Designing an antibody Fv against a BglG family antiterminator

The target is a bacterial BglG family transcriptional antiterminator: MVKNKTGVSLPEDEAGFIALHIVNAELNEEMPNIINITKVMQEILSIVKYHFKIEFSEESLHYYRFVTHLKFFAQRLFNGTHMESQDDFLLDTVKEKYHRTYECTKKIQTYIEREYEHKLTSDELLYLTIHIERVVKQA

The starting Fv, with heavy (H:) and light (L:) chains each numbered sequentially, is: VH: QVQLQESGPGLVKPSETLSLTCTVSGFSVTLYFLHWVRQAPGKGLEWLGVISFSGKTRYNTPFTSRLTISVDTSKNQFSLKLSSVTAADTAVYYCARVTLTYFSHWGQGTLVTVSS VL: EIVLTQSPDFQSVTPKEKVTITCRASQSVGTKLHWYQQKPDQSPKLLIKHVSTLVSGIPSRFSGSGSGTDFTLTINSLEAEDAATYYCQQHLNYPRTFGQGTKLEIK

In silico complex, binder last:
């Protein structure tokens, strides 16, 4: 278990995950689907970078975990499936505790709504907010 | 599996209101934008408008004064009303849903004839 | 409003021949340009998404190309079942718009 400077204990279940350049080789998707997934991931990363005025540390485990989750998020968006509520963490608690990060997640929701005519579920908002908080606290 | 189905009267008198319902299964109307498109006999496809999951609408310019799109979340349905119809409104009407940026799912269409 | 202009409006073609349909947009639409096939008395069917991505289950004789304002749908060896009307559609701006359609018939 690796801890950041905030004292928040983060899971190590992705510690062995290989760098982002393997993502394209591991997708069971045709090339055009990979391009669309990559575009969504890049736009979300840009929104986060601009909102917090940061640069990502590409050597960070938190960055690799974040990008991996964005990949799966974008895959679900592209395939029209939804992340079901399997997380015990309530959105209202996250809004209160991580308000600035939740405002970033709302910008991502606006982008998705405008570009893909699709509403993010409460579980998706919660998941994005937690993962953005993790990657931003390291930056 | 995603399905959309239009229903409503096939014959409407001039000056009256055309009213159609799209019944949806395989997804929730609360999570997607929902579109209406029509096609006059022998003519091309014409986009009419859209309703967002928050209830906001956008209508194609020629229809802004006559078109109403609404949603009924309890029935997982959305509806179209077109007032003051004329023979020019005779068409096959489609409901449709987008995936990413393209119309991936269409209803089968229903012909509405405006005639005395 | 983004106007999509297809060419030709109508074409009578011999089986096995190559068919080219063009779509010109009044302004750039990026990759939000899609092609639909509509057979008589049927709903439109998505054929190609994002300019050039063939939808699963669509025969490989269909292809799309282009960028910016100029787009092309190609059928490389026409089959009898390809007789239909073809539409391009943009999803960049409101209102969403379709081309006027290209009707293909078999000689």
């Amino acid at each position: 278990m690796v801890k950041n400077k905030t004292g928040v204990s983060l899971p190590e279940d992705e510690a062995g995950f290989i760098a982002l350049h393997i993502v394209n080789a591991e997708l069971n998707e045709e090339m055009p689907n990979i391009i669309n997934i990559t575009k969504v991931m890049q736009e979300i990363l840009s929104i986060v970078k601009y909102h917090f005025k940061i640069e990502f540390s590409e050597e960070s485990l938190h960055y690799y975990r974040f990008v991996t989750h964005l990949k799966f998020f974008a895959q679900r968006l592209f395939n029209g499936t939804h992340m079901e509520s399997q997380d015990d963490f309530l959105l209202d608690t996250v809004k209160e505790k991580y308000h600035r990060t939740y405002e970033c997640t709302k910008k991502i929701q606006t982008y998705i709504e405008r570009e893909y005519e699709h509403k993010l579920t409460s579980d998706e908002l919660l998941y994005l907010t937690i993962h953005i908080e993790r990657v931003v606290k390291q930056a | 599996q995603v399905q959309l189905q239009e229903s409503g009267p096939g014959l409407v008198k001039p000056s009256e209101t055309l009213s159609l319902t799209c019944t949806v299964s395989g997804f929730s109307v609360t999570l997607y934008f929902l579109h209406w498109v029509r096609q006059a006999p022998g003519k091309g496809l014409e986009w009419l408008g859209v309703i967002s999951f928050s209830g906001k609408t956008r209508y194609n310019t020629p229809f802004t004064s006559r078109l109403t799109i609404s949603v009924d979340t309890s029935k997982n349905q959305f509806s179209l009303k077109l007032s003051s119809v004329t023979a020019a409104d005779t068409a096959v009407y489609y409901c449709a849903r987008v995936t990413l940026t393209y119309f991936s799912h269409w209803g089968q269409g229903t012909l509405v004839t405006v005639s005395s | 409003e983004i106007v999509l202009t297809q060419s030709p409006d109508f074409q009578s073609v011999t089986p096995k021949e190559k068919v080219t349909i063009t779509c010109r947009a009044s302004q750039s639409v990026g990759t939000k340009l899609h092609w639909y096939q509509q057979k008589p008395d049927q709903s439109p069917k998505l054929l190609i998404k994002h300019v050039s991505t063939l939808v699963s289950g669509i025969p490989s004789r269909f292809s799309g190309s282009g960028s910016g304002t100029d787009f092309t749908l190609t059928i490389n060896s026409l089959e009898a079942e390809d007789a239909a009307t073809y539409y391009c559609q943009q999803h960049l701006n409101y209102p969403r718009t379709f081309g006027q359609g290209t009707k293909l018939e078999i000689k």

All structures and binding outcomes here are computed predictions, and none has been checked by experiment.

What happens when H:Tyr32 in CDR-H1 becomes glutamine (H:Y32Q)?

Result: Predicted affinity decreases. The tyrosine hydrogen-bonds to the target's His82 and rests against both His82 and His118. With glutamine, the complex cannot be modelled reliably, which suggests that a flexible amide is a poor substitute for the ring. The starting sequence remains the working design.

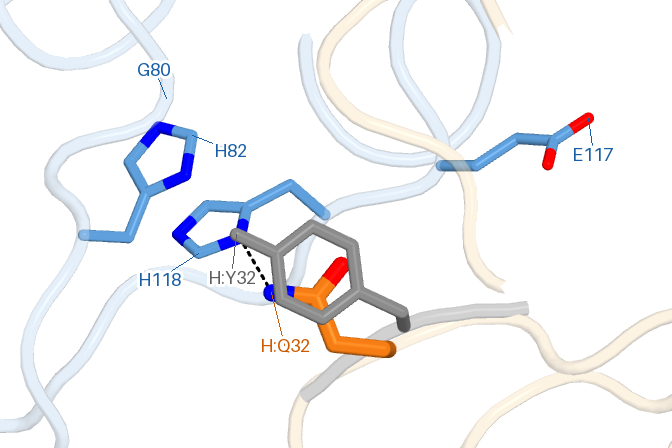
H:Y32Q is shown with the old side chain in gray, the new one in orange, and target Gly80, His82, Glu117 and His118 in blue. Only one of the repeated predictions is pictured each time, with dashes for its possible hydrogen bonds; the description keeps to bonds found in a majority of the models.

What about removing the neighboring side chain with H:L31G?

Result: Predicted affinity decreases again, so leucine stays. H:Leu31 touches the target's His82 and Lys119 and forms a backbone hydrogen bond with the latter. The glycine design has no dependable placement, perhaps because it gives up contact surface and loosens the loop.

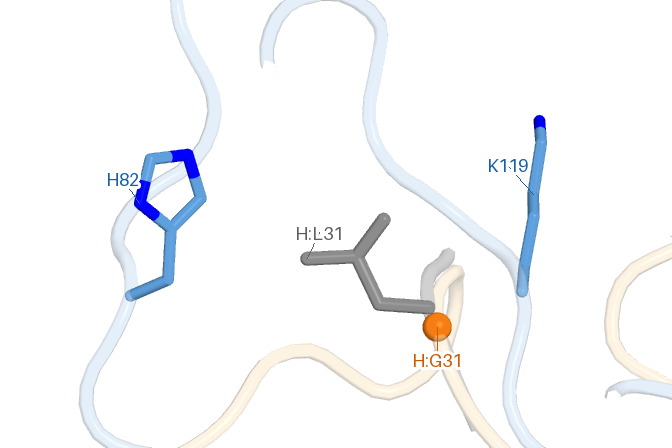
H:L31G is shown with target His82 and Lys119.

How does valine fare at the same position (H:L31V)?

Result: Predicted affinity is about the same. Valine preserves leucine's contacts, including the backbone bond, so a shorter hydrophobic side chain appears sufficient for them. H:Tyr32 gains a hydrogen bond to the target's His118 without evident benefit. The working design keeps leucine.

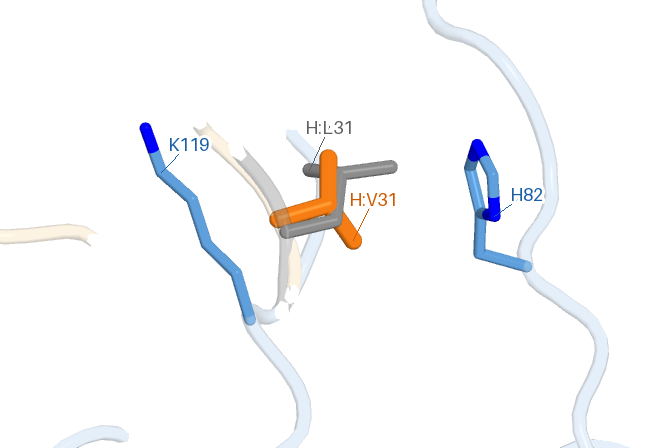
H:L31V appears beside target His82 and Lys119.

What does adding a hydroxyl to H:Phe33 in CDR-H1 do (H:F33Y)?

Result: Predicted affinity increases, and the mutation joins the working design. The ring still lies against the target's Glu113 and Glu117, and the backbone bond to Glu117 persists. Tyrosine adds a hydrogen bond to Glu113, while H:Leu31 picks up contact with target Thr121. A ring with a polar tip plausibly suits this acidic patch.

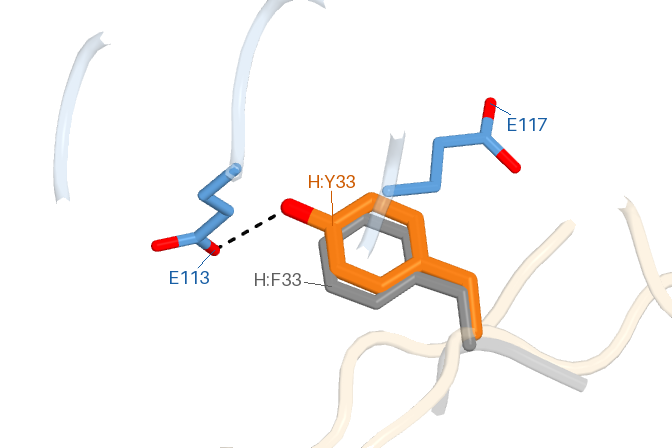
H:F33Y is shown with target Glu113 and Glu117.

In CDR-H2, what follows from exchanging phenylalanine for threonine (H:F53T)?

Result: Predicted affinity increases, and threonine is carried forward. Phenylalanine leaned on the target's Glu113, His118 and Lys119. Threonine keeps the Lys119 contact and hydrogen-bonds to Glu113, while H:Tyr33 loses its own bond to that glutamate and H:Leu31 reaches target Glu84. A compact side chain may fit more easily among these charged residues.

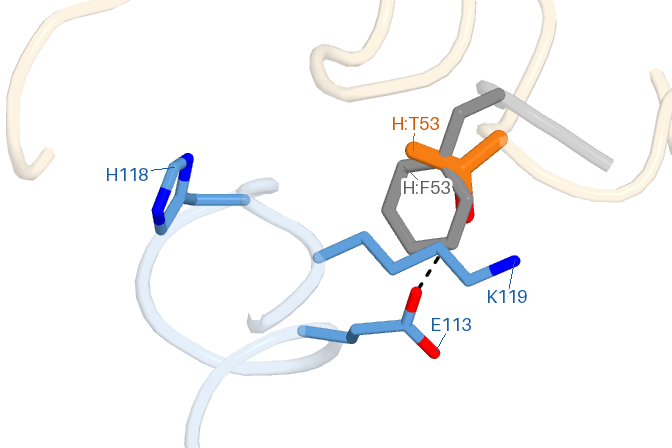
H:F53T is drawn with target Glu113, His118 and Lys119.

What if that threonine becomes leucine (H:T53L)?

Result: Predicted affinity decreases sharply. Leucine cannot reproduce threonine's hydrogen bond to the target's Glu113, and its bulk extends farther from the backbone. Poor fit beside Glu113 and Lys119 is possible, but the modelled arrangement is too uncertain to establish a cause. Threonine stays.

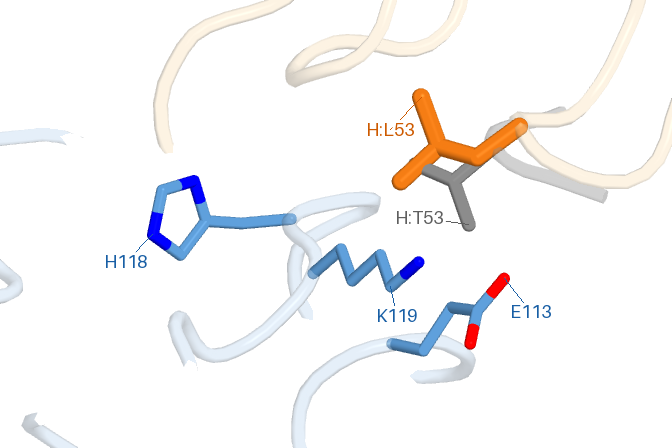
H:T53L is shown with target Glu113, His118 and Lys119.

Back in CDR-H1, how does a negative charge fare in place of leucine (H:L31D)?

Result: Predicted affinity increases greatly, and this becomes the working design. Leucine touched the target's Glu84, Lys119 and Thr121, with backbone hydrogen bonds to His118 and Lys119. Aspartate trades these for a salt bridge to Lys119, and the antibody shifts on the target.

Hydrogen bonds now link the H:Thr30 backbone to target Lys119, H:Tyr33 to Glu113, and H:Thr99 to His118. Meanwhile, H:Tyr32 leaves target His118, L:Thr53 leaves Pro32, and H:Tyr33 loses its backbone bond to Glu117. Charge pairing probably contributes to the gain, though its effect cannot be separated from the rearrangement.

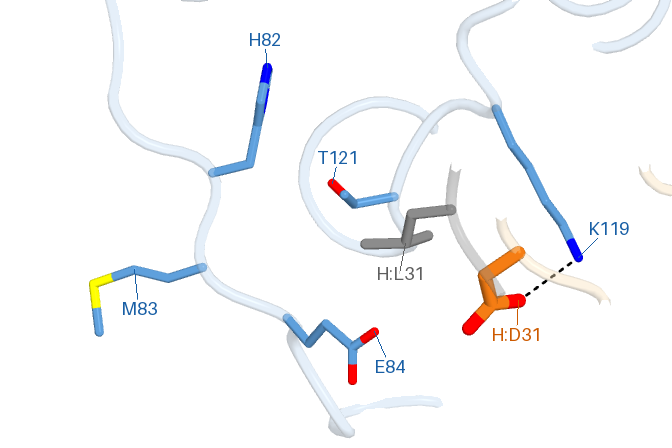
H:L31D appears with target His82, Met83, Glu84, Lys119 and Thr121.

What happens when leucine replaces H:Tyr33 (H:Y33L)?

Result: There is a large decrease in predicted affinity, so tyrosine is retained. Leucine has neither the flat ring that lay against the target's Glu113 and Glu117 nor a hydroxyl to offer Glu113. Those losses may explain why no convincing complex emerges.

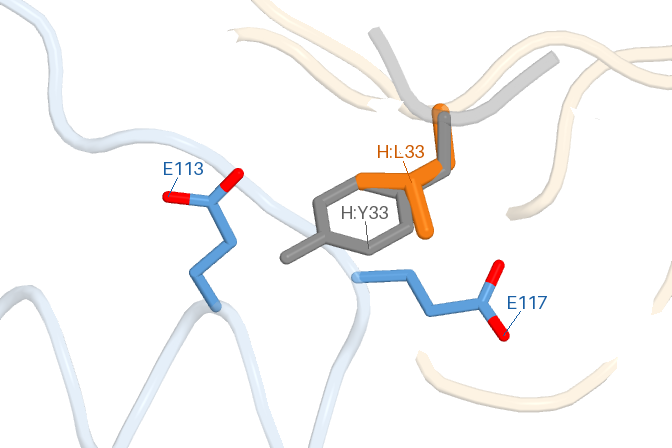
H:Y33L is shown with target Glu113 and Glu117.

What is the effect of trimming a methyl group from H:Thr53 (H:T53S)?

Result: Predicted affinity is essentially unchanged. Like threonine, serine hydrogen-bonds to the target's Glu113 and touches Lys119, so the methyl group seems dispensable. The working design keeps threonine.

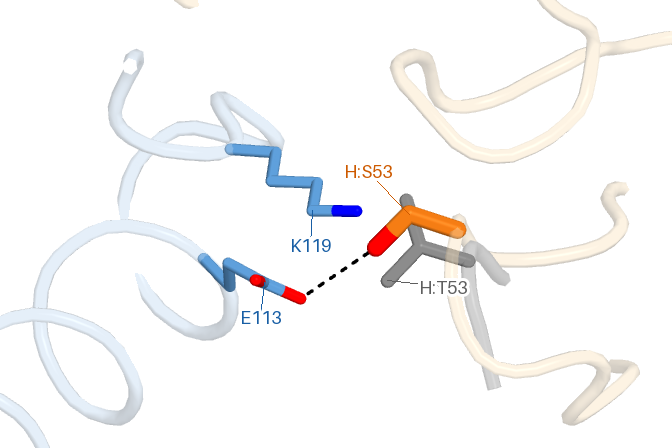
H:T53S is drawn beside target Glu113 and Lys119.

How does exchanging one ring for another in CDR-H1 turn out (H:H35F)?

Result: Predicted affinity decreases, and histidine stays. H:His35 hydrogen-bonds to the target's Glu117, whereas phenylalanine only grazes it. L:His91 also stops nestling against Glu117, and H:Tyr33 loses its bond to target Glu113. The likely cost is that a nonpolar ring deprives a carboxylate of a polar partner.

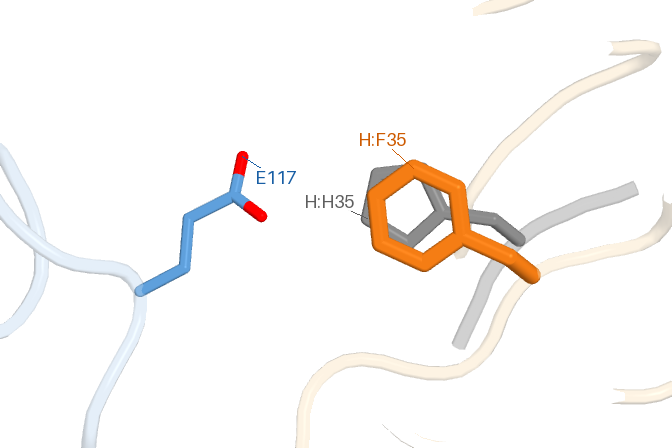
H:H35F is shown with target Glu117.

What about a positive charge in place of H:Tyr33 (H:Y33R)?

Result: Predicted affinity decreases steeply. Arginine could in principle pair with Glu113 or Glu117, the target residues that tyrosine touches, yet this design finds no well-defined binding position. The ring's shape appears to matter more here than complementary charge, and tyrosine remains.

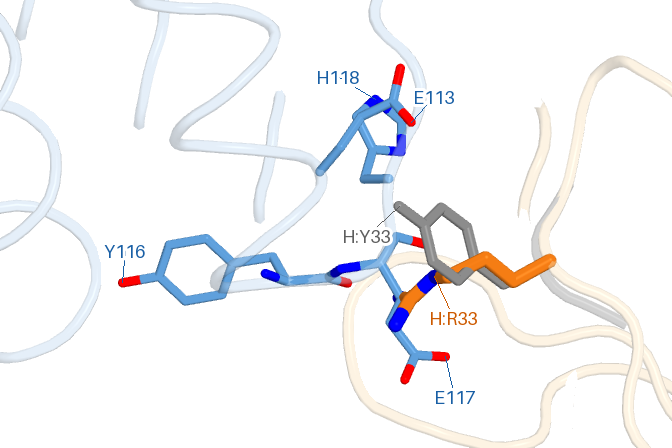
H:Y33R is overlaid on the working design's pose, with target Glu113, Tyr116, Glu117 and His118.

And what does arginine do one position earlier (H:Y32R)?

Result: Predicted affinity decreases, and the mutation is set aside. H:Tyr32 has no persistent target contact in the working design, and arginine makes none either. However, the hydrogen bonds from H:Tyr33 to target Glu113 and from H:Thr99 to target His118 disappear. H:Tyr32 may therefore help indirectly, by holding the binding loops in shape.

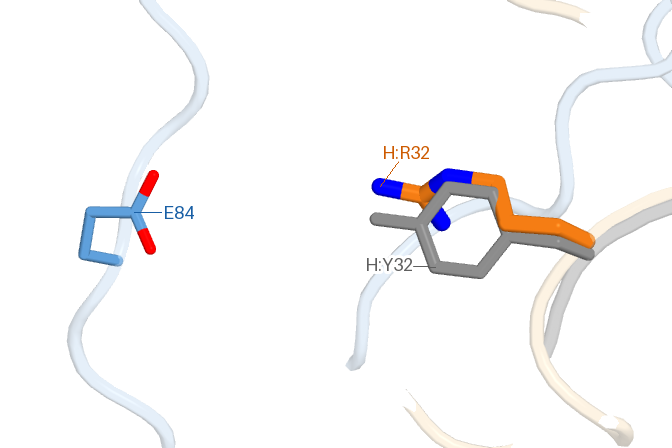
H:Y32R appears with target Glu84.

In CDR-H3, what comes of changing leucine to methionine (H:L100M)?

Result: Predicted affinity holds roughly steady. Both residues sit against the target's Leu77, Phe78, Tyr116 and His118 and make a backbone bond with Tyr116, so this largely hydrophobic patch seems to accept either shape. H:Tyr33 loses its bond to target Glu113 and L:Thr31 its contact with target Ile35, at no clear cost. Leucine is kept.

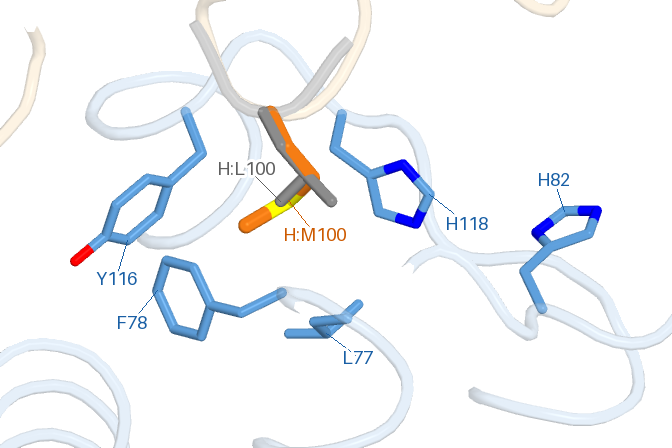
H:L100M is shown with target Leu77, Phe78, His82, Tyr116 and His118.

How does isoleucine compare with threonine in CDR-H2 (H:T53I)?

Result: Predicted affinity stays about level, and threonine remains. Isoleucine touches the target's Glu113 and Lys119 without a hydrogen bond. H:Asp31 gains packing against Lys119, while H:Thr30 and H:Tyr33 lose their bonds to Lys119 and Glu113, respectively. A hydroxyl at H:53 thus seems optional. Isoleucine branches next to the backbone, as threonine does, which may explain why it is tolerated where leucine is not.

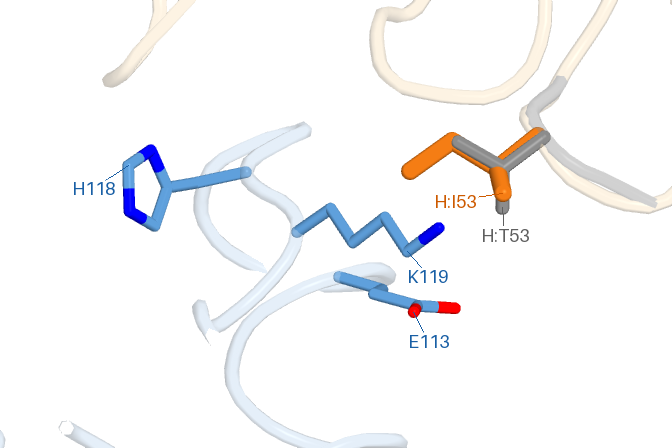
H:T53I is drawn with target Glu113, His118 and Lys119.

On the light chain, what happens when a CDR-L1 threonine becomes asparagine (L:T31N)?

Result: Predicted affinity decreases, so threonine stays. L:Thr31 fits against the target's Pro32, Ile35 and Asn36 and hydrogen-bonds to Asn36. Asparagine keeps the bond but loses the packing, suggesting that threonine's small nonpolar surface matters on this helix.

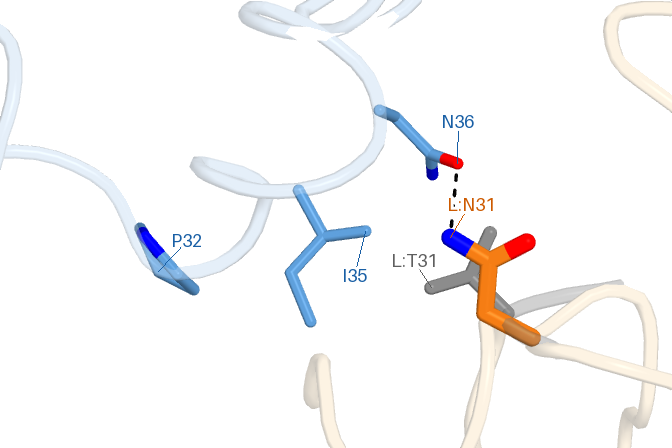
L:T31N is shown with target Pro32, Ile35 and Asn36.

The best design overall carries H:L31D, H:F33Y and H:F53T, and its predicted affinity is far higher than that of the starting Fv: VH: QVQLQESGPGLVKPSETLSLTCTVSGFSVTDYYLHWVRQAPGKGLEWLGVISTSGKTRYNTPFTSRLTISVDTSKNQFSLKLSSVTAADTAVYYCARVTLTYFSHWGQGTLVTVSS VL: EIVLTQSPDFQSVTPKEKVTITCRASQSVGTKLHWYQQKPDQSPKLLIKHVSTLVSGIPSRFSGSGSGTDFTLTINSLEAEDAATYYCQQHLNYPRTFGQGTKLEIK

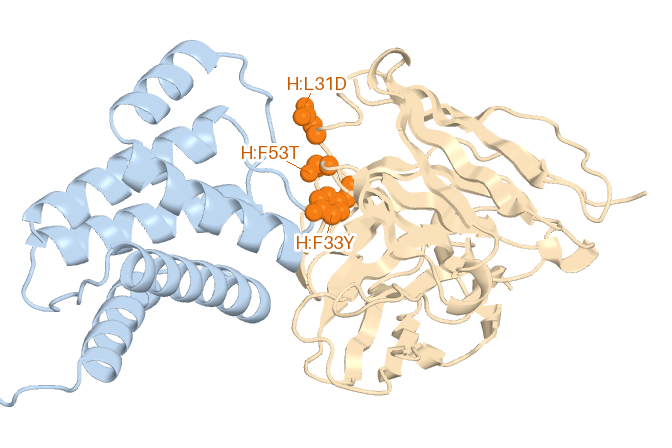
The final complex is shown with the target in pale blue, the binder in pale orange, and side chains that differ from the start as orange spheres.

What does this target want from a binder? The predictions favor polar and charged partners for its loop from Glu117 to Lys119. Aspartate at H:31 pairs with target Lys119, while H:His35, L:His91 and L:Arg96 engage target Glu117. Nearby, L:Lys32 forms a salt bridge with target Glu115, although these light-chain contacts are untested by mutation.

Beside the target's Glu113, the models prefer an aromatic ring at H:33, with tyrosine ahead of phenylalanine, and a small or beta-branched residue at H:53, whether threonine, serine or isoleucine. Leucine or methionine at H:100 covers the patch around target Phe78 and Tyr116, and threonine at L:31 combines packing with a hydrogen bond. Tyrosine at H:32 is worth keeping even without steady contact.

The predictions argue against glycine at H:31, glutamine or arginine at H:32, leucine or arginine at H:33, phenylalanine at H:35, leucine or phenylalanine at H:53, and asparagine at L:31. Across these designs, a matching charge or a hydrogen bond appears to help only when the side chain's shape also suits the site.